# A nanobody against a YchJ family protein

The target is a YchJ family protein from an uncultured Ilyobacter species. Its site spans a helical surface and the neighbouring strands and loops. Every structure and binding effect here is a model's prediction, presumably reasonable but never measured.

Target sequence: MTVCPCKSGKKYEECCKKYIKGTLLPPTAELLMRSRYTAYTIGDIDYILETHDPETVSDISRDTVLAWSESSKWQGLEIVNIKSGKVRDKKGIVEFKVYYTVEEKNQVHHERSQFIKTKGRWYYHGWAK

Starting nanobody: QVQLVETGGGLVQTGGSLRLSCKASGRTDGIFLMGWFRQAPGKERDFVAKITALEGETTYADSVKGRFTISRDNASNMVYLLMNNLKPEDTAVYYCAAYSPDPELRGFPPAKEYWGQGTQVTVSS

Predicted starting complex, target first:
């Protein structure tokens, strides 16, 4: 029995798996963020690229994403704040902290990120100001 | 600020061997992964091999498994690619890459990739 890495308190099979496998779309920016974090922890780089806003996806390197995903020991996700990004919204901001270890050094990635909904589907756009 | 310099390229006959070297300098203490990529004329850059900094775990592209060996010398900050049984299809510019966390980088993932200038490997028939 495997608890979902995203820290929702649900089992993976009942939480992020449905979004990562594509049986359902994440209905909110927060759920997209949780599923993207989980995808990093299991190394599903295709999901990361597919859920990245097409307007900004050329700014990332598949190889860098893979290197970071595989080299990190993932410790958790904390959702710090959410502004909009609900089922009926077109934009949202999710502020989060990702805790991980690389080469035995603890790291915290703190980001405030813009999410956008295009044709019914949420995407990670990039860093919000 | 990581600088990578490749050496060891050249012309070699089919079936021959070459050893490529990559020297890392600058802020190397954060590097968690180094590797080799190659780019043939008119093609995209392809993964060749990578090695982790701490435990030395290696990964190879299928096309080079059993022929190429990546290794690391921690004392000299060197990464090597020993290429055996070379084939004409191995002809390419070979690039060294290094990956390091950068907590000042605005973006996700918070890691930066560094590239060398490349060294030409030509395998003649």
């Amino acid at each position: 029995m495997t608890v979902c890495p995203c820290k929702s308190g649900k089992k993976y099979e009942e939480c992020c798996k449905k979004y990562i496998k594509g049986t359902l779309l994440p209905p909110t920016a927060e759920l997209l963020m949780r599923s993207r974090y989980t995808a990093y922890t299991i190394g599903d780089i295709d999901y990361i690229l597919e859920t990245h806003d097409p307007e900004t996806v050329s700014d990332i390197s598949r190889d860098t994403v893979l290197a970071w995903s595989e080299s990190s020991k993932w410790q958790g996700l904390e959702i710090v704040n959410i502004k909009s990004g609900k089922v009926r919204d077109k934009k949202g901001i999710v502020e989060f902290k990702v805790y991980y270890t690389v080469e035995e050094k603890n790291q915290v990635h703190h980001e405030r990120s813009q999410f956008i909904k295009t044709k019914g589907r949420w995407y990670y756009h990039g860093w919000a100001k | 600020q990581v600088q990578l310099v490749e050496t060891g390229g050249g012309l070699v006959q089919t079936g021959g061997s070459l050893r490529l070297s990559c020297k890392a300098s600058g802020r190397t203490d954060g590097i968690f992964l180094m590797g080799w990529f190659r780019q043939a004329p008119g093609k995209e850059r392809d993964f060749v091999a990578k090695i982790t900094a701490l435990e030395g775990e290696t990964t190879y592209a299928d096309s080079v498994k059993g022929r190429f060996t990546i290794s690391r010398d921690n004392a000299s900050n060197m990464v090597y690619l020993l290429m055996n049984n070379l084939k004409p299809e191995d002809t390419a510019v070979y690039y060294c890459a290094a990956y390091s966390p950068d907590p000042e980088l605005r973006g996700f993932p918070p890691a930066k990739e560094y590239w060398g200038q490349g060294t030409q490997v030509t395998v003649s028939s």

Numbering runs sequentially along each chain, without an antibody scheme. Each candidate is made from and compared with the template, the best design so far.

## CDR1, CDR3 and the target helix

Changing phenylalanine 32 to leucine and proline 109 to serine is predicted to diminish binding. In the template, CDR1's Phe32 lies against target Ala67, Trp68, Ser71, Val102 and Glu103, while CDR3's Pro109 rests on target Thr64, Val65 and Trp68. The candidate has no reliable placement, perhaps because both substitutions remove nonpolar surface.

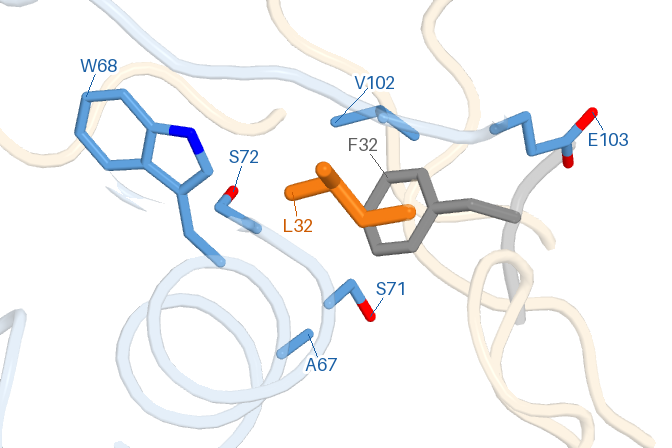
Phenylalanine 32 to leucine near target Ala67, Trp68 and Val102, with the old side chain gray, the new one orange and target residues blue. Each close-up shows one of several predicted models, with close polar atoms joined by dashes; only those that persist from model to model count as bonds in the text.

Phenylalanine 32 to asparagine with tyrosine 99 to arginine is also expected to diminish binding. CDR3's Tyr99 normally covers target Thr64 and Ala67. No dependable complex emerges, and these small helix residues may favor aromatic rings over strongly polar groups.

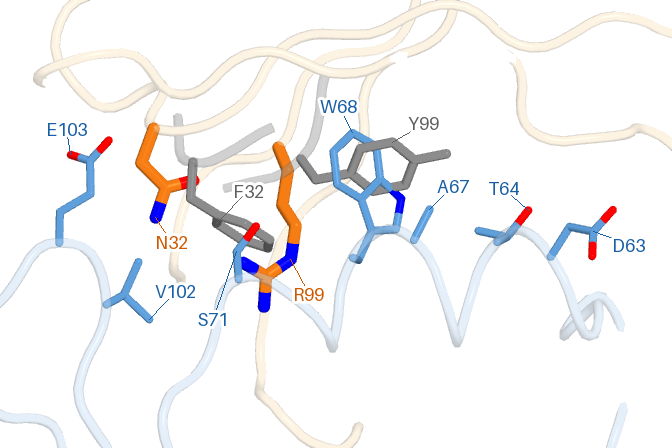
Phenylalanine 32 to asparagine and tyrosine 99 to arginine, near target Thr64, Ala67 and Trp68.

Together, threonine 52 to serine and glycine 107 to glutamine are predicted to boost binding. CDR2 position 52 has no steady partner in either form. In CDR3, Gly107 grazes target His109, Glu111 and Trp127, and the glutamine grazes target Asp59, His109 and Trp127. Such faint contacts do not explain the gain. Both substitutions enter the template.

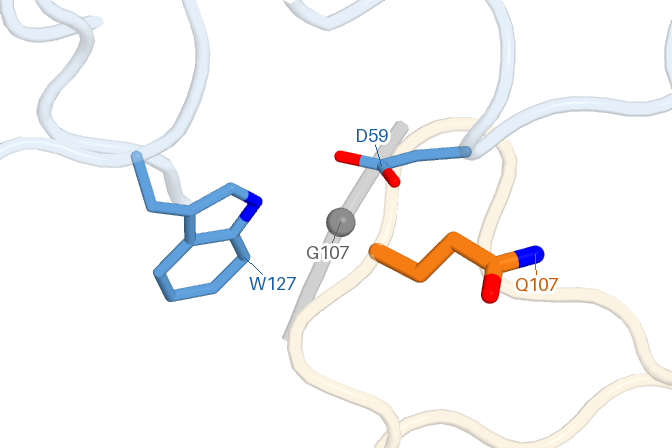
Glycine 107 to glutamine, near target Asp59 and Trp127.

Phenylalanine 32 to tyrosine plus tyrosine 99 to leucine greatly diminishes predicted binding. The template's rings both meet target Ala67, whereas the candidate cannot be placed with confidence. The added hydroxyl may be hard to bury, or leucine may cover the helix poorly.

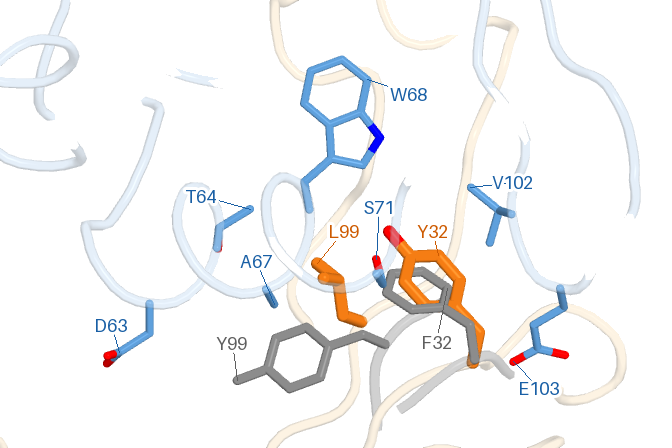
Phenylalanine 32 to tyrosine and tyrosine 99 to leucine, near target Thr64, Ala67 and Ser71.

## The acidic loop and the helix face

Leucine 54 to lysine with glutamate 55 to serine, both in CDR2, leaves predicted binding about the same, and the template stays. Lys54 keeps leucine's packing and backbone hydrogen bond with target Glu103 but loses target Glu104, while position 55 remains without a steady contact. Binder Phe108 also trades target Trp68 for Trp74. A backbone bond can survive a side-chain change, which may explain the tolerance.

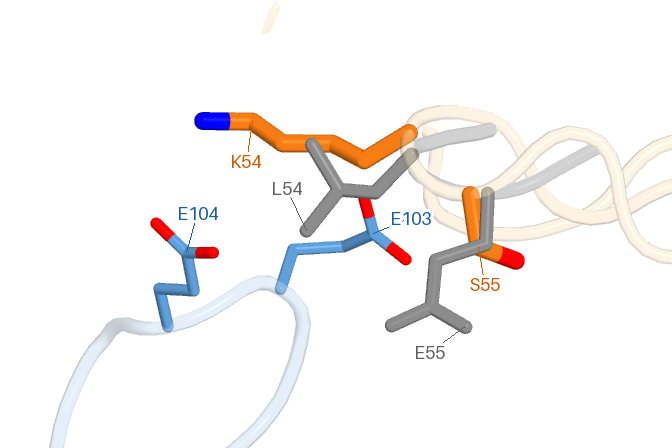
Leucine 54 to lysine and glutamate 55 to serine, near target Glu103 and Glu104.

Changing leucine 33 to histidine and alanine 111 to histidine is predicted to diminish binding sharply. CDR1's Leu33 sits on target Ala67, and CDR3's Ala111 on target Trp68. Polar rings may fit these nonpolar spots badly, though there is no trustworthy pose to check.

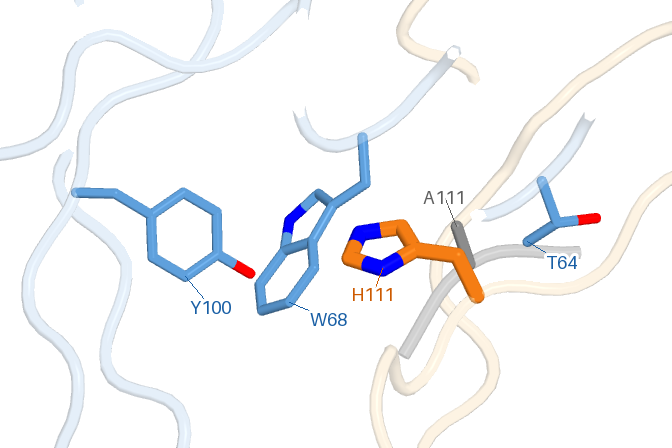
Alanine 111 to histidine, near target Thr64, Trp68 and Tyr100.

With tyrosine 99 to aspartate and proline 109 to glutamate, modelled binding is greatly diminished. The original residues cover the target helix from Thr64 to Trp68, and the candidate finds no convincing position. Burying carboxylates there, close to target Asp63, is probably costly.

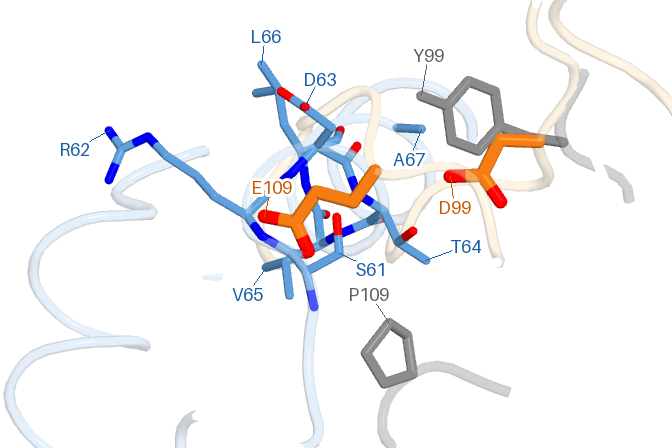
Tyrosine 99 to aspartate and proline 109 to glutamate, laid onto the template's pose near target Asp63, Thr64 and Val65.

Pairing phenylalanine 32 to tyrosine with proline 110 to leucine is expected to diminish binding severely. Phe32 bridges the target's helix and Val102, and CDR3's Pro110 lies against target Trp68 and His109. The new contacts are uncertain because the placement is unreliable. The hydroxyl is again a suspect, as is the loss of proline's rigidity.

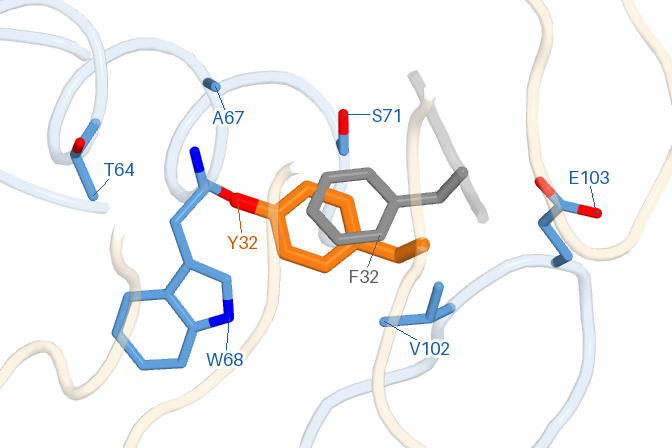
Phenylalanine 32 to tyrosine, near target Ala67, Ser71 and Val102.

## The strands and their flanking residues

Glutamate 55 to serine with proline 101 to leucine is predicted to boost binding greatly. Neither original residue has a steady contact. Now Ser55 brushes target Glu103, and CDR3's Leu101 settles against target Val102 and Gln107, although binder Glu113 comes near the like-charged target Asp63. New nonpolar packing and less negative charge beside the acidic loop may both help. This candidate becomes the template.

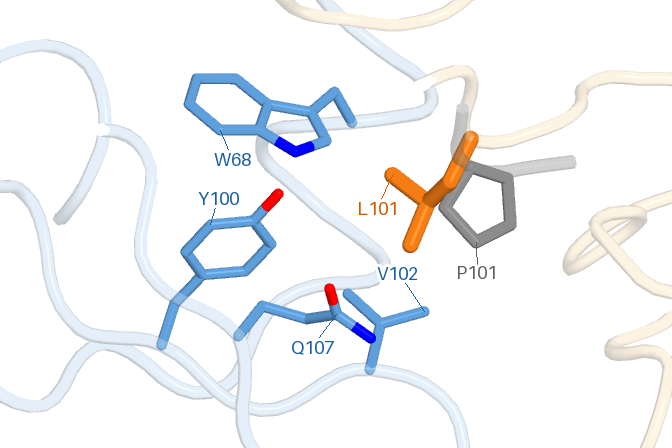
Proline 101 to leucine, near target Val102 and Gln107.

Tyrosine 99 to isoleucine and phenylalanine 108 to glycine together diminish computed binding by a wide margin. Tyr99 spans target Asp63, Thr64 and Ala67, of which isoleucine keeps only Ala67. CDR3's Phe108 nests among target Met33, Tyr40, Trp68, Phe96, His109, Glu111 and Tyr124. Glycine merely skims target Ile60, Tyr124 and Trp127, presumably leaving this aromatic pocket unfilled. Binder Gln107 also loses a contact it now makes with target Ile60.

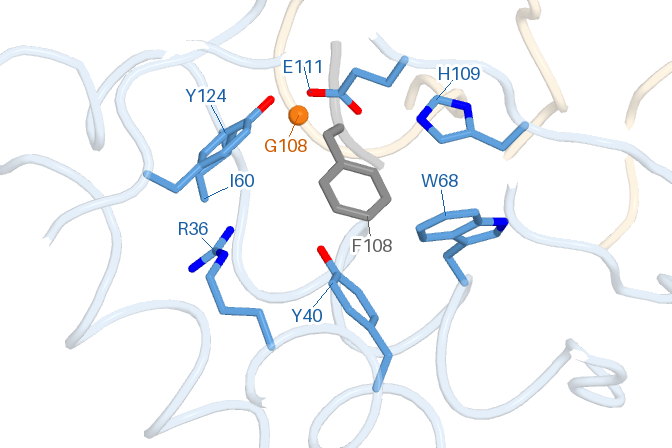
Phenylalanine 108 to glycine, near target Tyr40, Trp68 and Tyr124.

A candidate combining serine 52 to glutamate, leucine 54 to glutamate and proline 110 to arginine is predicted to diminish binding strongly. Glu52 gains a hydrogen bond to target Ser71, and Arg110 keeps proline's partners while bonding to target His109. However, Glu54 puts negative charge beside target Glu103 and Glu104, where leucine packed. Binder Phe108 also loses target Met33 and Phe96, and binder Gln107 leaves target Ile60. Repulsion and looser packing seem to outweigh the new bonds.

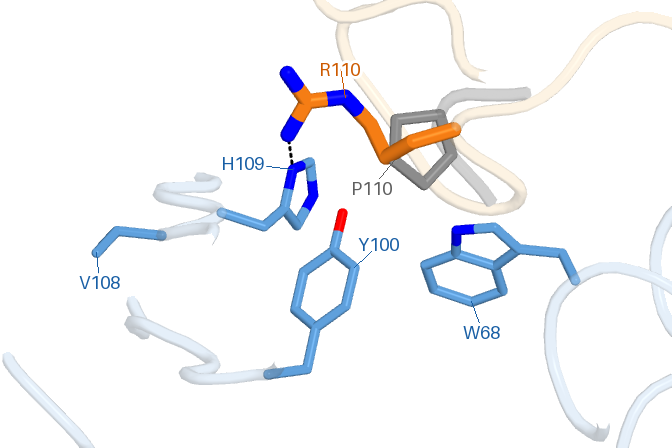
Proline 110 to arginine, near target Trp68 and His109.

Predicted binding holds steady with leucine 54 to lysine and glutamate 57 to serine, so neither is kept. Lys54 retains the contacts with target Glu103 but approaches target Lys105, which may offset any attraction to the acidic loop. Binder Ser55 gains a backbone hydrogen bond to target Glu103, and CDR2 position 57 has no lasting contact before or after.

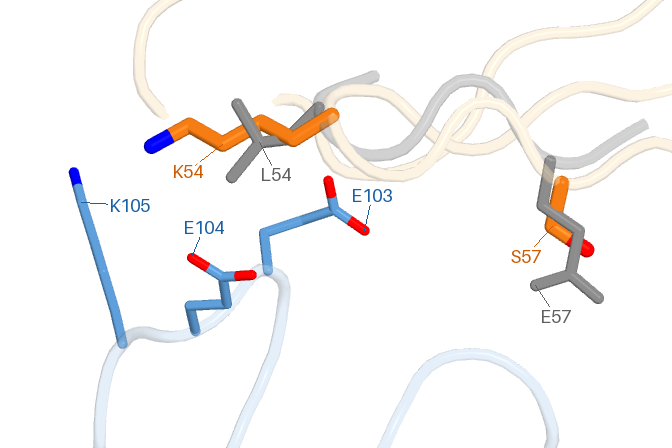
Leucine 54 to lysine and glutamate 57 to serine, near target Glu103, Glu104 and Lys105.

Leucine 54 to glycine, leucine 101 to lysine and glutamate 113 to lysine are together expected to diminish binding greatly. Gly54 keeps only the backbone bond, and Lys101 exchanges leucine's packing for a hydrogen bond to target Gln107. In CDR3, Lys113 replaces hydrogen bonds to target Ser61 and Thr64 with a salt bridge to target Asp63. Binder Tyr99 and Ala111 gain contacts, but binder Gln107 and Phe108 again lose target Ile60, Met33 and Phe96. The new polar links apparently cannot make up for what is lost.

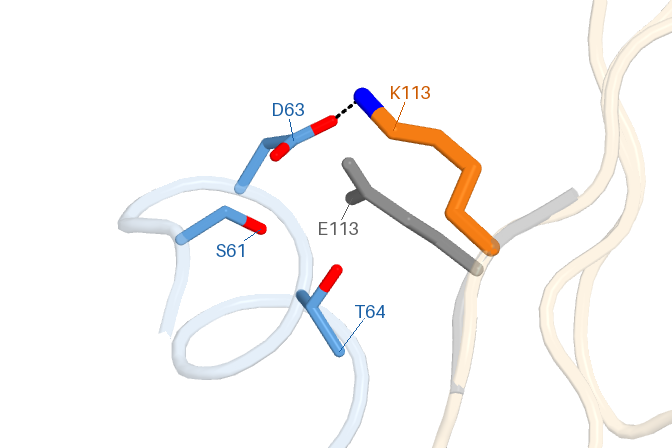
Glutamate 113 to lysine, near target Ser61, Asp63 and Thr64.

Glutamate 104 to aspartate with glutamine 107 to glycine makes little difference to predicted binding, and the template stands. CDR3 position 104 has no steady partner either way. The restored glycine gives up packing against target Ile60 for a backbone hydrogen bond to target Trp127, possibly an even trade.

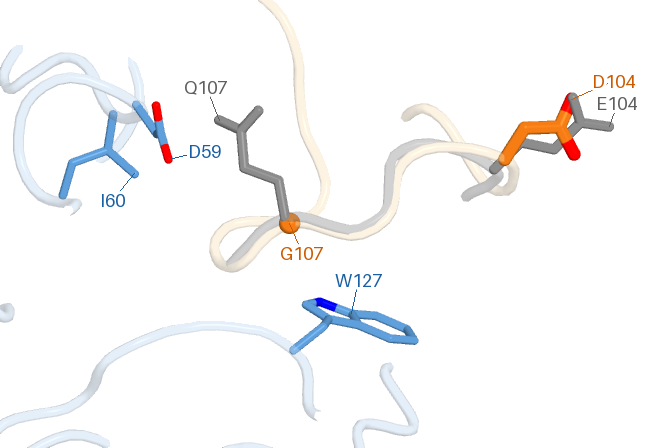
Glutamine 107 to glycine and glutamate 104 to aspartate, with target Asp59, Ile60 and Trp127.

Combining leucine 54 to lysine, phenylalanine 108 to tryptophan and alanine 111 to valine is predicted to boost binding. Trp108 keeps target Tyr40, Trp68, Phe96, His109 and Tyr124, and reaches Arg36 in place of Met33 and Glu111. Where alanine only grazed target Thr64, Val111 presses against both it and Trp68. Lys54 and Ser55 make backbone bonds to target Glu103. Binder Phe32 loses target Trp68, while binder Glu113 no longer crowds target Asp63. Earlier Lys54 candidates were neutral, so fuller CDR3 packing is the likelier cause, though no substitution is tested alone. All three are kept.

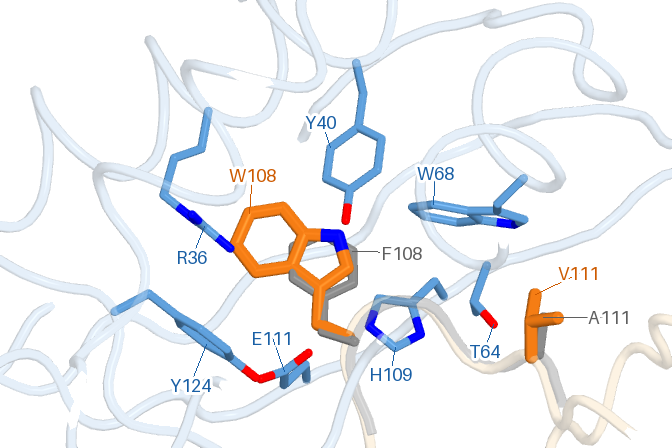
Phenylalanine 108 to tryptophan and alanine 111 to valine, near target Arg36, Tyr40, Thr64 and Trp68.

## The whole interface

That candidate is the best overall, with a confidently modelled interface and a large predicted boost in binding over the start. It carries the new residues Ser52, Lys54, Ser55, Leu101, Gln107, Trp108 and Val111.

Final nanobody: QVQLVETGGGLVQTGGSLRLSCKASGRTDGIFLMGWFRQAPGKERDFVAKISAKSGETTYADSVKGRFTISRDNASNMVYLLMNNLKPEDTAVYYCAAYSLDPELRQWPPVKEYWGQGTQVTVSS

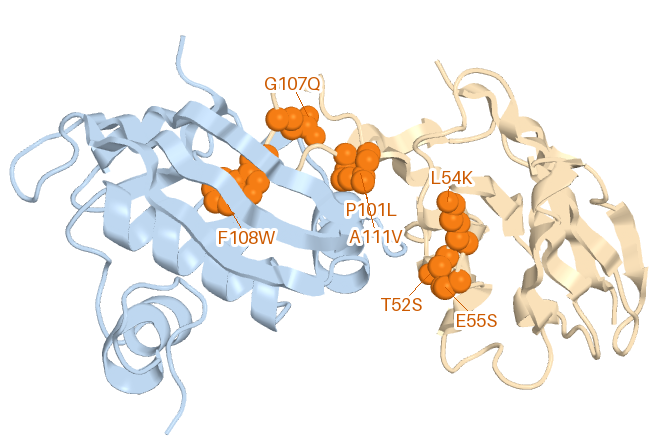
The final complex, with the target pale blue, the binder pale orange and side chains that differ from the start as orange spheres.

The predictions favor a binder that covers the target helix with aromatic Phe32 and Tyr99 and nonpolar Leu33, Pro109, Pro110 and Val111. They also favor a large aromatic at binder position 108 for the pocket, and leucine at 101 against target Val102. Around this core, binder Lys50 forms a salt bridge with target Glu70, binder Glu113 hydrogen bonds to target Ser61 and Thr64, and CDR2 makes backbone bonds to target Glu103, with either leucine or lysine at 54.

They disfavor polar or charged replacements along the helix, even tyrosine at binder position 32, as well as an emptied pocket, negative charge at 54, and packing traded for polar bonds. Because the substitutions come in groups, these preferences for single positions remain inferences.